Side-chain changes in an antibody against Endonuclease III

This site on Endonuclease III from Bacillales posed a mixed chemical problem. Its helices and loops placed acidic side chains beside exposed aromatic and aliphatic ones, so an antibody Fv had to cover nonpolar surface without burying charges that lacked a partner. All structures and binding effects described here were computed, not measured.

Target sequence: MDKYRLIELLNNCTELFHKTNSLYQETVNNPKNPSPIVSVYLSEIYTLSEKAKLFLAMNEELAHYEITSLFNFWNDVYFELKEVIGQRDRNTSWLYSKFENYKRQHEIVERMLKDQIQQLN

Starting Fv: VH: EVQLVQSGAEVKKPGSSVKVSCKASGGSFRKSAISWVRQAPGQGLEWMGVILPPFGITNYAQKFQGRVTITADESTSTAYMELSSLRSEDTAVYYCARGAGLYSGLLYWGQGTLVTVSS VL: NFMLTQPHSVSESPGKTVTISCTRSSGNIRLGPVQWYQQRPGSAPTTVIYEVKKRLSGVPDRFSGSIDSSSNSASLTISGLKTEDEADYYCQSQDFLTGQFVFGGGTKLTVL

In silico complex, binder last:
């Protein structure tokens, strides 16, 4: 197992989480009057998710069903962010629930990848 | 309680089209992915496609691309599958099934709709 | 663009344990979460296992799922086998990039 590719996978997942969390916080704090910049951030996290997915597909030896489940939970957050930012859903309780699921899965994947990287030291 | 109730059996002639409905109750329709899966007599399960109702986003199995159209009506919590240019080998039971998203499994299944294509 | 291969049939006696395999032809089995569906004769499928090893609510804990990376396969294990477990079992996974669903050919479980 290539330690540097594990580190890159972890970095991809971590960047996606941090950027998604930042957009999530901005969205829940301003659900009725979102800044126009949130649409740019929505596009940014979509691009980061595609980068992470492609990296995993090109490095299949790193694959794990927990990582694929992470992208499922991220998709839920992404779609709900679009509904709230697009003013089709002004209730953020669904967004909160989806983000909590995503956050818990990110912690599982982060721990798993860090443990694998440590085993290669 | 999640339920998926499908429209009744249909008998069709070759070259025609069929449209099967799938009404969802319980749980959030707008947060669901609805897939269509068919099963020919004595055969296994075959995926036809999926819709994400809030956005009308669809993904079709390559085999059915060009012949299948999957739609949804959020106001009635109903998904539809239309298959055109029917052939005798399209005789099957057609199921709708509900999943949580693009990478999740099918969690709840409709009762199935028998479509018979005969001359 | 992969296939999932299952044994055509398996049989075992009540009270025993049976394992049904699901082998992915290309690409890593870990790229797509594996589901298992049960279909009794004349009935719609029902979901028993999703995301490799999670049981749907109401599914007995004698049903379990696993992955073996060395054989590039998933397995459904049914312990304490009962006559009511007699059914067809399908595994399913998904192409990670295209989103295409792929079903295994199905396994007929006979409980003797």
């Amino acid at each position: 197992m290539d330690k540097y590719r594990l580190i890159e996978l972890l970095n991809n997942c971590t960047e996606l989480f941090h950027k998604t969390n930042s957009l999530y916080q901005e969205t829940v704090n301003n659900p009725k009057n979102p800044s126009p910049i949130v649409s740019v951030y929505l596009s940014e996290i979509y691009t980061l998710s595609e980068k992470a997915k492609l990296f995993l597909a090109m490095n299949e030896e790193l694959a794990h069903y927990e990582i694929t489940s992470l992208f499922n939970f991220w998709n839920d957050v992404y779609f709900e962010l679009k509904e709230v930012i697009g003013q089709r859903d002004r209730n953020t309780s669904w967004l909160y629930s989806k983000f909590e699921n995503y956050k818990r899965q990110h912690e599982i994947v982060e721990r798993m990848l860090k443990d694998q990287i440590q085993q290669l030291n | 309680e999640v339920q998926l109730v499908q429209s009744g059996a249909e008998v069709k002639k070759p070259g025609s089209s069929v449209k099967v409905s799938c009404k969802a109750s319980g749980g959030s329709f707008r947060k669901s992915a609805i897939s269509w899966v068919r099963q020919a007599p004595g055969q296994g399960l075959e995926w036809m496609g999926v819709i994400l109702p809030p956005f009308g986003i669809t993904n079709y199995a390559q085999k059915f691309q060009g012949r299948v159209t999957i739609t949804a009506d959020e106001s009635t919590s109903t998904a539809y599958m239309e298959l055109s240019s029917l052939r005798s080998e399209d005789t099957a039971v057609y199921y709708c099934a509900r999943g949580a998203g693009l990478y999740s499994g099918l969690l709840y299944w409709g009762q199935g709709t028998l479509v018979t294509v005969s001359s | 663009n992969f296939m999932l291969t299952q044994p055509h049939s398996v049989s075992e006696s009540p009270g025993k344990t049976v394992t049904i395999s699901c082998t992915r032809s290309s690409g890593n089995i870990r790229l797509g979460p594996v589901q298992w569906y049960q279909q009794r004769p004349g009935s719609a499928p029902t979901t028993v296992i999703y995301e490799v090893k999670k049981r749907l609510s109401g599914v007995p804990d004698r049903f379990s799922g696993s992955i073996d990376s060395s054989s590039n396969s998933a397995s459904l294990t049914i312990s304490g086998l009962k006559t009511e477990d007699e059914a067809d079992y399908y595994c399913q996974s998904q192409d990670f990039l295209t989103g295409q669903f792929v079903f295994g050919g199905g396994t007929k479980l006979t409980v003797l």

Numbering runs sequentially along each chain rather than by an antibody scheme. Antibody residues are marked VH or VL, and unmarked residues belong to the target. Each design was compared with its parent, the best design up to that point.

The first design combined VH S104L + VL N28H. VH Ser104, in CDR-H3, had no consistent target contact, while VL Asn28, in CDR-L1, lay against Glu60 and formed hydrogen bonds with it involving both backbones. Predicted affinity decreased, and the starting Fv remained the parent. The complex could not be modelled reliably. A histidine ring may have fitted the Glu60 contact less well than the small amide, but either change could have been responsible.

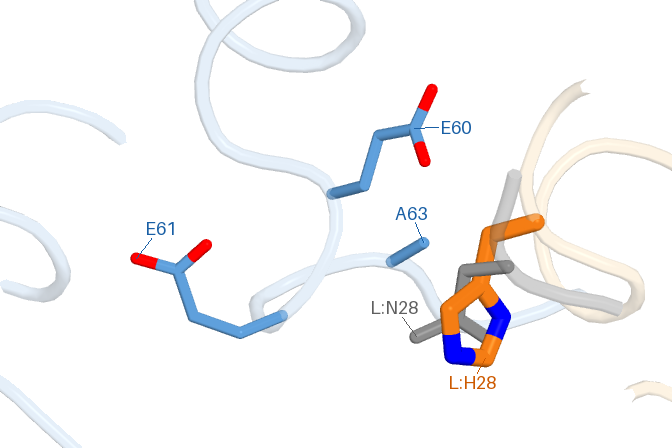
VL N28H near target Glu60, Glu61 and Ala63, with the old side chain in gray, the new one in orange and target residues in blue. Dashes in these pictures mark polar contacts in a single prediction; a bond that most other predictions lack is treated as absent in the text.

VL F96E altered a CDR-L3 phenylalanine that rested against Lys53, Leu56, Ala57, Thr68 and Phe71. The result was a large predicted loss, and the change was dropped. No dependable bound structure emerged. The likely cost was twofold: the ring's packing was gone, and a carboxylate would have had to shed water to enter a largely nonpolar patch.

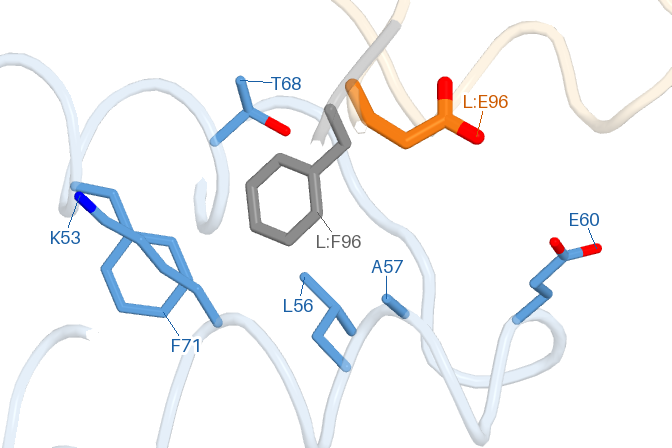
VL F96E with target Lys53, Leu56, Ala57, Glu60, Thr68 and Phe71.

VH G101N put a side chain on a CDR-H3 glycine that had no regular partner on the target. Computed binding went up, and this design became the parent. VH Asn101 lay against Asp76 and hydrogen-bonded to it. A neutral amide can donate a hydrogen bond to a carboxylate, and that added interaction probably explained the gain.

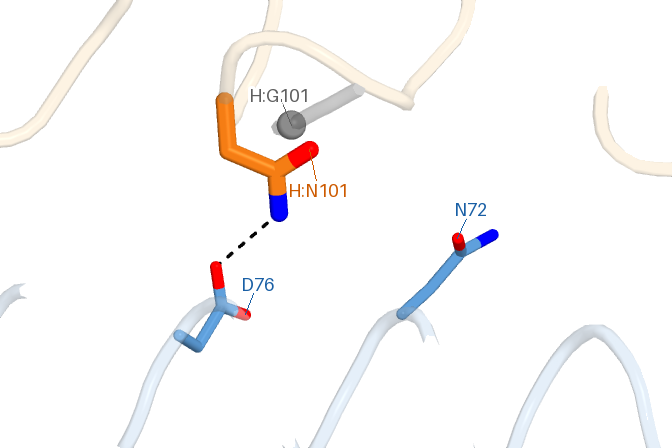
VH G101N beside target Asn72 and Asp76.

Next came VH P54E + VH N101R. The CDR-H2 proline had touched Glu83, and the asparagine had supplied the bond to Asp76. Predicted affinity decreased sharply, so neither change was kept. With no trustworthy model of the complex, the cause stayed open. Glutamate might have been repelled by Glu83, while arginine, although opposite in charge to Asp76, might have been too long for the space.

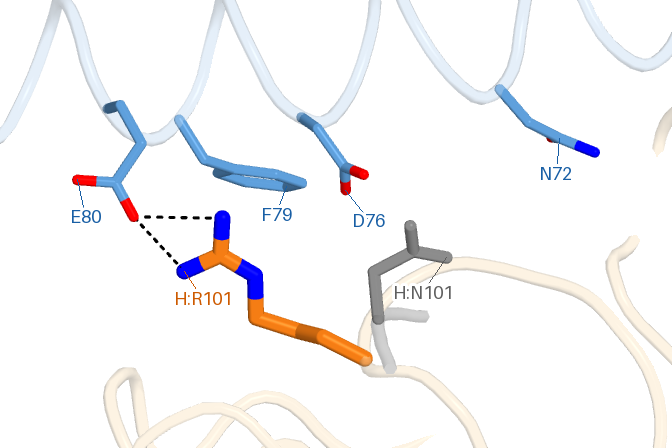
VH N101R with target Asn72, Asp76, Phe79 and Glu80.

VH S28A removed the hydroxyl from a CDR-H1 serine that sat against Trp94. Computed binding was about the same, and the parent was retained. Alanine still touched Trp94, suggesting that this contact did not need the hydroxyl. Elsewhere, VL Asn28 lost its contact with Ala63.

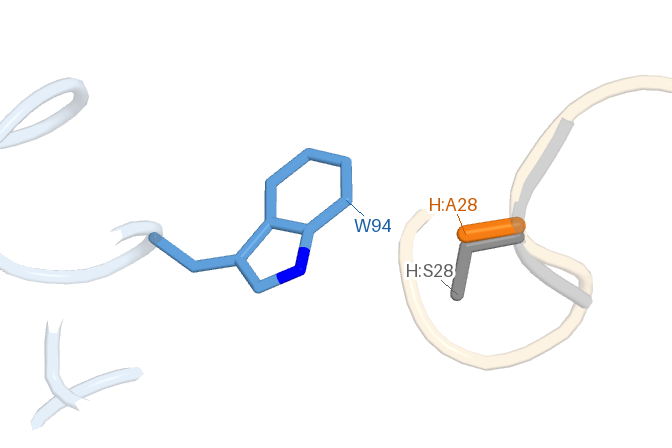
VH S28A next to target Trp94.

VL R30N + VL F96L changed two light-chain loops. The CDR-L1 arginine had lain against Ala63 and His64, and the phenylalanine against Lys53, Leu56, Thr68 and Phe71. The pair gave a predicted gain and was carried forward. VL Asn30 kept the arginine's contacts, whereas VL Leu96 reached only Lys53, and VL Leu31 lost a backbone hydrogen bond to Thr68. These thinner contacts did not explain the gain, and neither change could be credited alone.

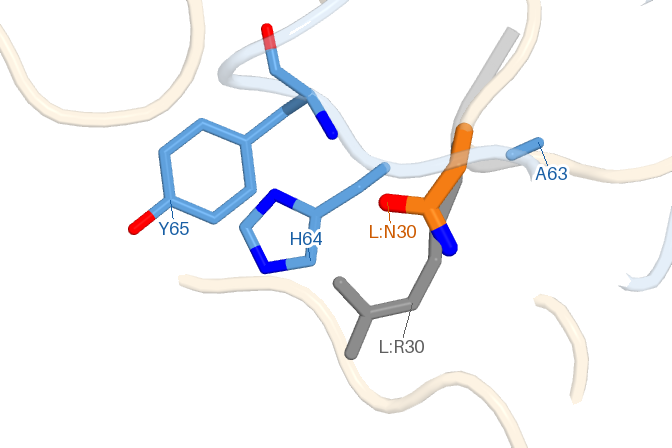
VL R30N with target Ala63, His64 and Tyr65.

In VH L52V + VL N28K, the changes fell on a CDR-H2 leucine that touched Phe79 and on the asparagine that hydrogen-bonded to Glu60 and also met Ala63. Computed binding went down steeply, and the parent stood. The model gave no reliable placement of the antibody. Valine may have been too short to reach Phe79, and lysine may have disturbed the hydrogen bonds to Glu60 despite its complementary charge.

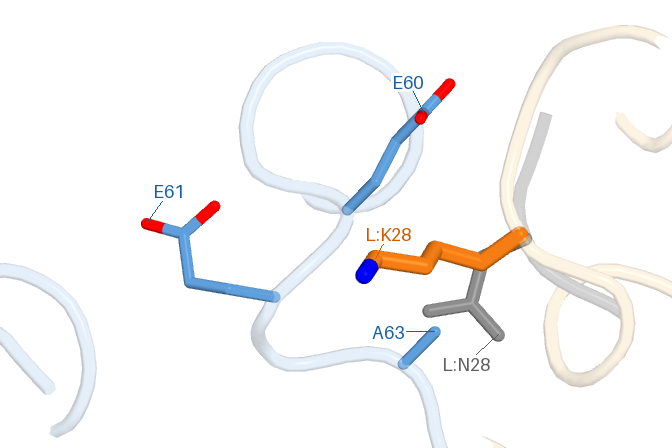
VL N28K near target Glu60, Glu61 and Ala63.

VH K31R + VL L96F replaced a CDR-H1 lysine, which formed salt bridges with Glu80 and Asp89 and touched Trp94, and the leucine that contacted Lys53. Predicted affinity increased, making this the new parent. VH Arg31 kept the salt bridges and lay against Phe79, Glu80 and Trp94, while VL Phe96 covered Lys53, Leu56, Ala57, Thr68 and Phe71. The backbones of VL Asn30 and VL Leu31 gained hydrogen bonds to Thr68, VH Pro54 shifted from Glu83 to Phe79, and VH Glu74 lost a salt bridge with Arg88. Both changes plausibly contributed, since a flat guanidinium suits mixed acidic and aromatic surroundings and a phenyl ring covers more surface than leucine.

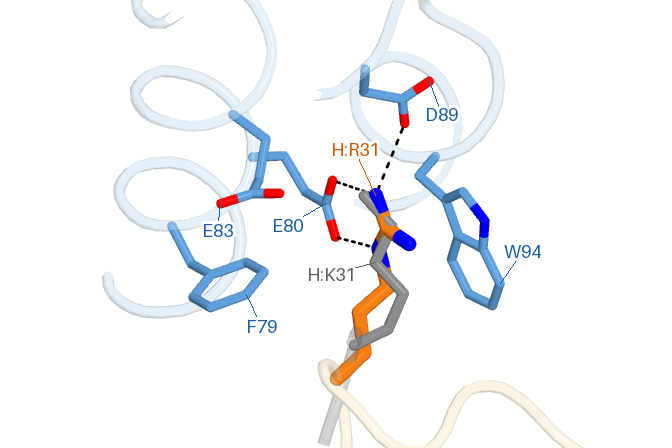
VH K31R among target Phe79, Glu80, Glu83, Asp89 and Trp94.

VH Y103K + VL F96I exchanged two aromatic residues. The CDR-H3 tyrosine had touched Asn75 and bonded through its backbone to Asn72, and the phenylalanine had covered the patch around Leu56 and Phe71. This combination was expected to hurt binding badly and was set aside. The lysine only grazed Asn72 and Asn75, and the isoleucine made scant contact with Ala57 and Thr68. Looser packing in both loops probably outweighed the return of the salt bridge between VH Glu74 and target Arg88.

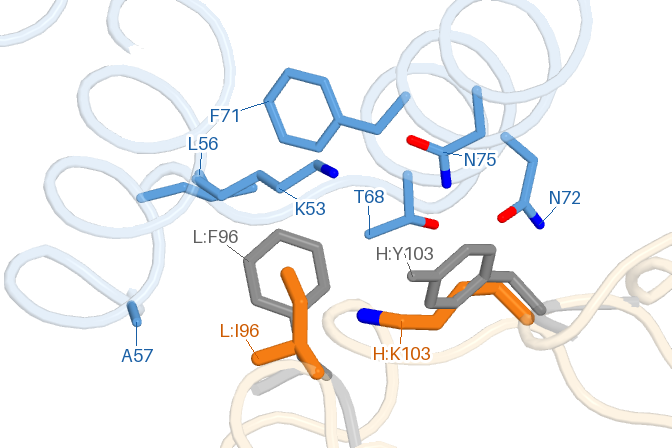
VL F96I and VH Y103K with target Lys53, Leu56, Ala57, Thr68, Phe71, Asn72 and Asn75.

VH R31V + VL F96L paired another change to that phenylalanine with one to the arginine that bridged Glu80 and Asp89 and touched Phe79 and Trp94. A large predicted loss followed, leaving the parent in place. Valine contacted only Glu83, and leucine only Lys53. VH Pro54 came away from Phe79, and VL Asn30 lost its bond to Thr68. Neighbouring VH Arg30 took over Glu80, Asp89 and Trp94, but this apparently could not make up for the two smaller side chains.

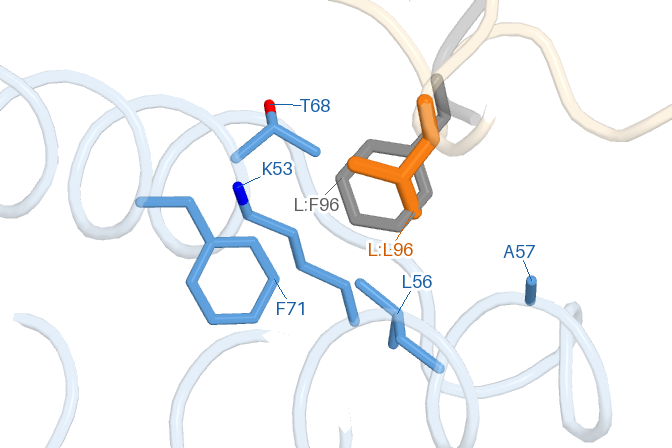
VL F96L with target Lys53, Leu56, Ala57, Thr68 and Phe71.

VL F96S changed only the ring that lay across Lys53, Leu56, Ala57, Thr68 and Phe71. Predicted affinity decreased greatly, and phenylalanine stayed. Serine made no lasting contact with the target. Because serine is uncharged, this suggested that losing the nonpolar bulk was costly even without the charge that glutamate had introduced.

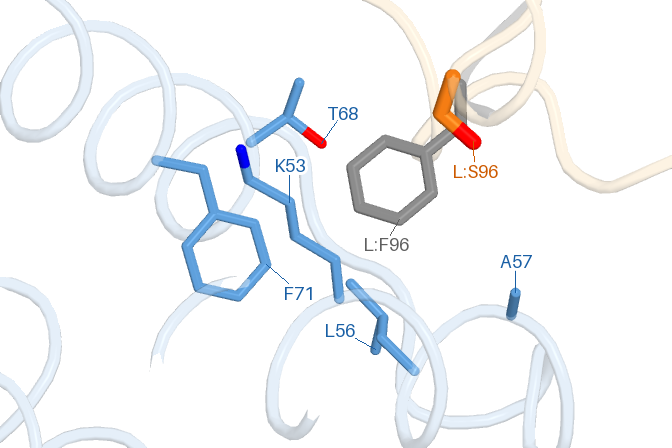
VL F96S facing target Lys53, Leu56, Ala57, Thr68 and Phe71.

In VL N30E + VL F96L, the same ring was replaced along with the asparagine that touched Ala63 and His64 and bonded through its backbone to Thr68. Computed binding went down, and the design was not kept. VL Glu30 still met Ala63 and His64, but hydrogen-bonded to the Tyr65 backbone instead of Thr68. VL Leu96 merely brushed Lys53, Leu56, Ala57 and Phe71, while VL Leu97 gained contact with Leu54. Weaker packing or added negative charge near an acidic surface could have been the cause. Leucine had also appeared in a design with a predicted gain, so it could not simply take the blame.

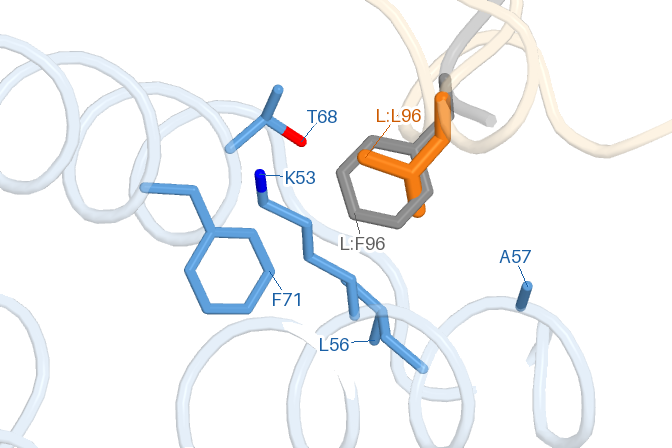
VL F96L beside target Lys53, Leu56, Ala57, Thr68 and Phe71.

VL N30R + VL L97I altered that asparagine, with its contacts to Ala63, His64 and Thr68, and a CDR-L3 leucine resting on Ala57. The predicted loss was large, and both changes were discarded. Arginine touched Ala63 and bonded to its backbone but lacked the His64 and Thr68 contacts. Isoleucine still reached Ala57, while VL Val52 in CDR-L2 lost Tyr65. The longer arginine or the branching of isoleucine may have shifted how the light chain sat, though the contacts hardly accounted for so large an effect.

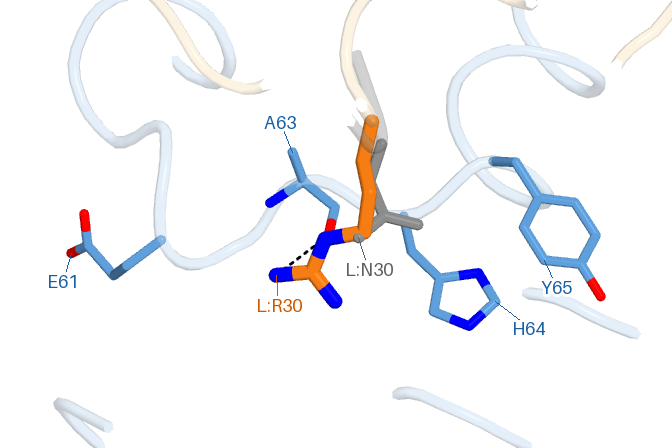
VL N30R near target Glu61, Ala63, His64 and Tyr65.

VH N101D swapped the amide that hydrogen-bonded to Asp76 for a carboxylate of nearly the same shape. Predicted affinity decreased, so asparagine was retained. The hydrogen bond disappeared, and VH Asp101 sat close to the like charge of Asp76. With size held almost constant, repulsion and the missing donor were the likely reasons.

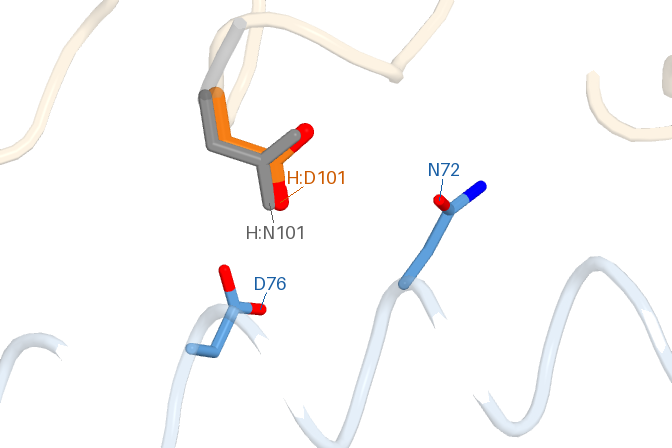
VH N101D beside target Asn72 and Asp76.

VH P54M replaced the CDR-H2 proline, which in this parent touched Phe79. The change was expected to help binding and was adopted. Methionine lay against Glu83, and its backbone hydrogen-bonded to Arg88. Packing also appeared between VH Ile57 and Phe79, VH Asn101 and Asp76, and VH Tyr103 and Asn72, although VH Arg31 left Phe79 and VL Asn30 lost its bond to Thr68. Releasing proline's backbone constraint may have let the heavy chain settle more closely onto the target.

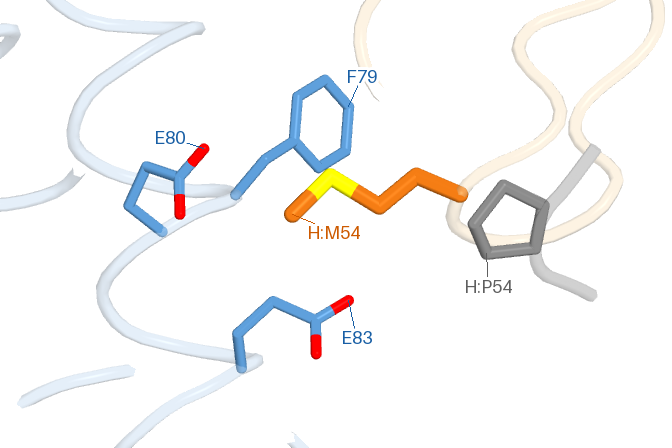
VH P54M with target Phe79, Glu80 and Glu83.

That design was the best overall. It differed from the starting Fv by VH K31R + VH P54M + VH G101N + VL R30N, and its predicted affinity was far higher.

Final Fv: VH: EVQLVQSGAEVKKPGSSVKVSCKASGGSFRRSAISWVRQAPGQGLEWMGVILPMFGITNYAQKFQGRVTITADESTSTAYMELSSLRSEDTAVYYCARGANLYSGLLYWGQGTLVTVSS VL: NFMLTQPHSVSESPGKTVTISCTRSSGNINLGPVQWYQQRPGSAPTTVIYEVKKRLSGVPDRFSGSIDSSSNSASLTISGLKTEDEADYYCQSQDFLTGQFVFGGGTKLTVL

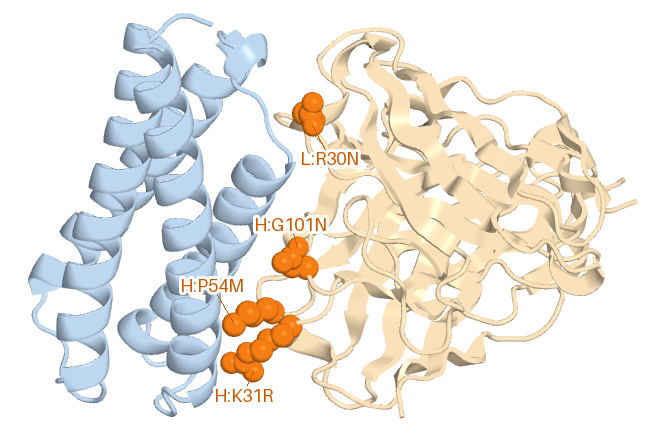
The whole final complex, with the target in pale blue, the antibody in pale orange and side chains that differ from the start as orange spheres.

On the light chain, the predictions favored phenylalanine at VL 96, spread over the patch around Leu56, Ala57 and Phe71. They also favored designs with compact, neutral amides at VL 28, by Glu60, and VL 30, by Ala63 and His64, although those positions were varied only in pairs. On the heavy chain they favored a neutral hydrogen-bond donor at VH 101 facing Asp76, and methionine at VH 54 near Glu83 and Arg88. Paired changes further pointed to arginine at VH 31 among Glu80, Asp89 and Trp94, tyrosine at VH 103 along Asn72 and Asn75, and leucine at VH 52, which covered Phe79 together with VH Phe55 and VH Ile57. The predictions argued against a small polar or acidic residue at VL 96 and against an acid facing Asp76. They also gave no support to adding positive charge merely because the site was acidic, since every design that put lysine or arginine in place of a neutral residue showed a large predicted loss.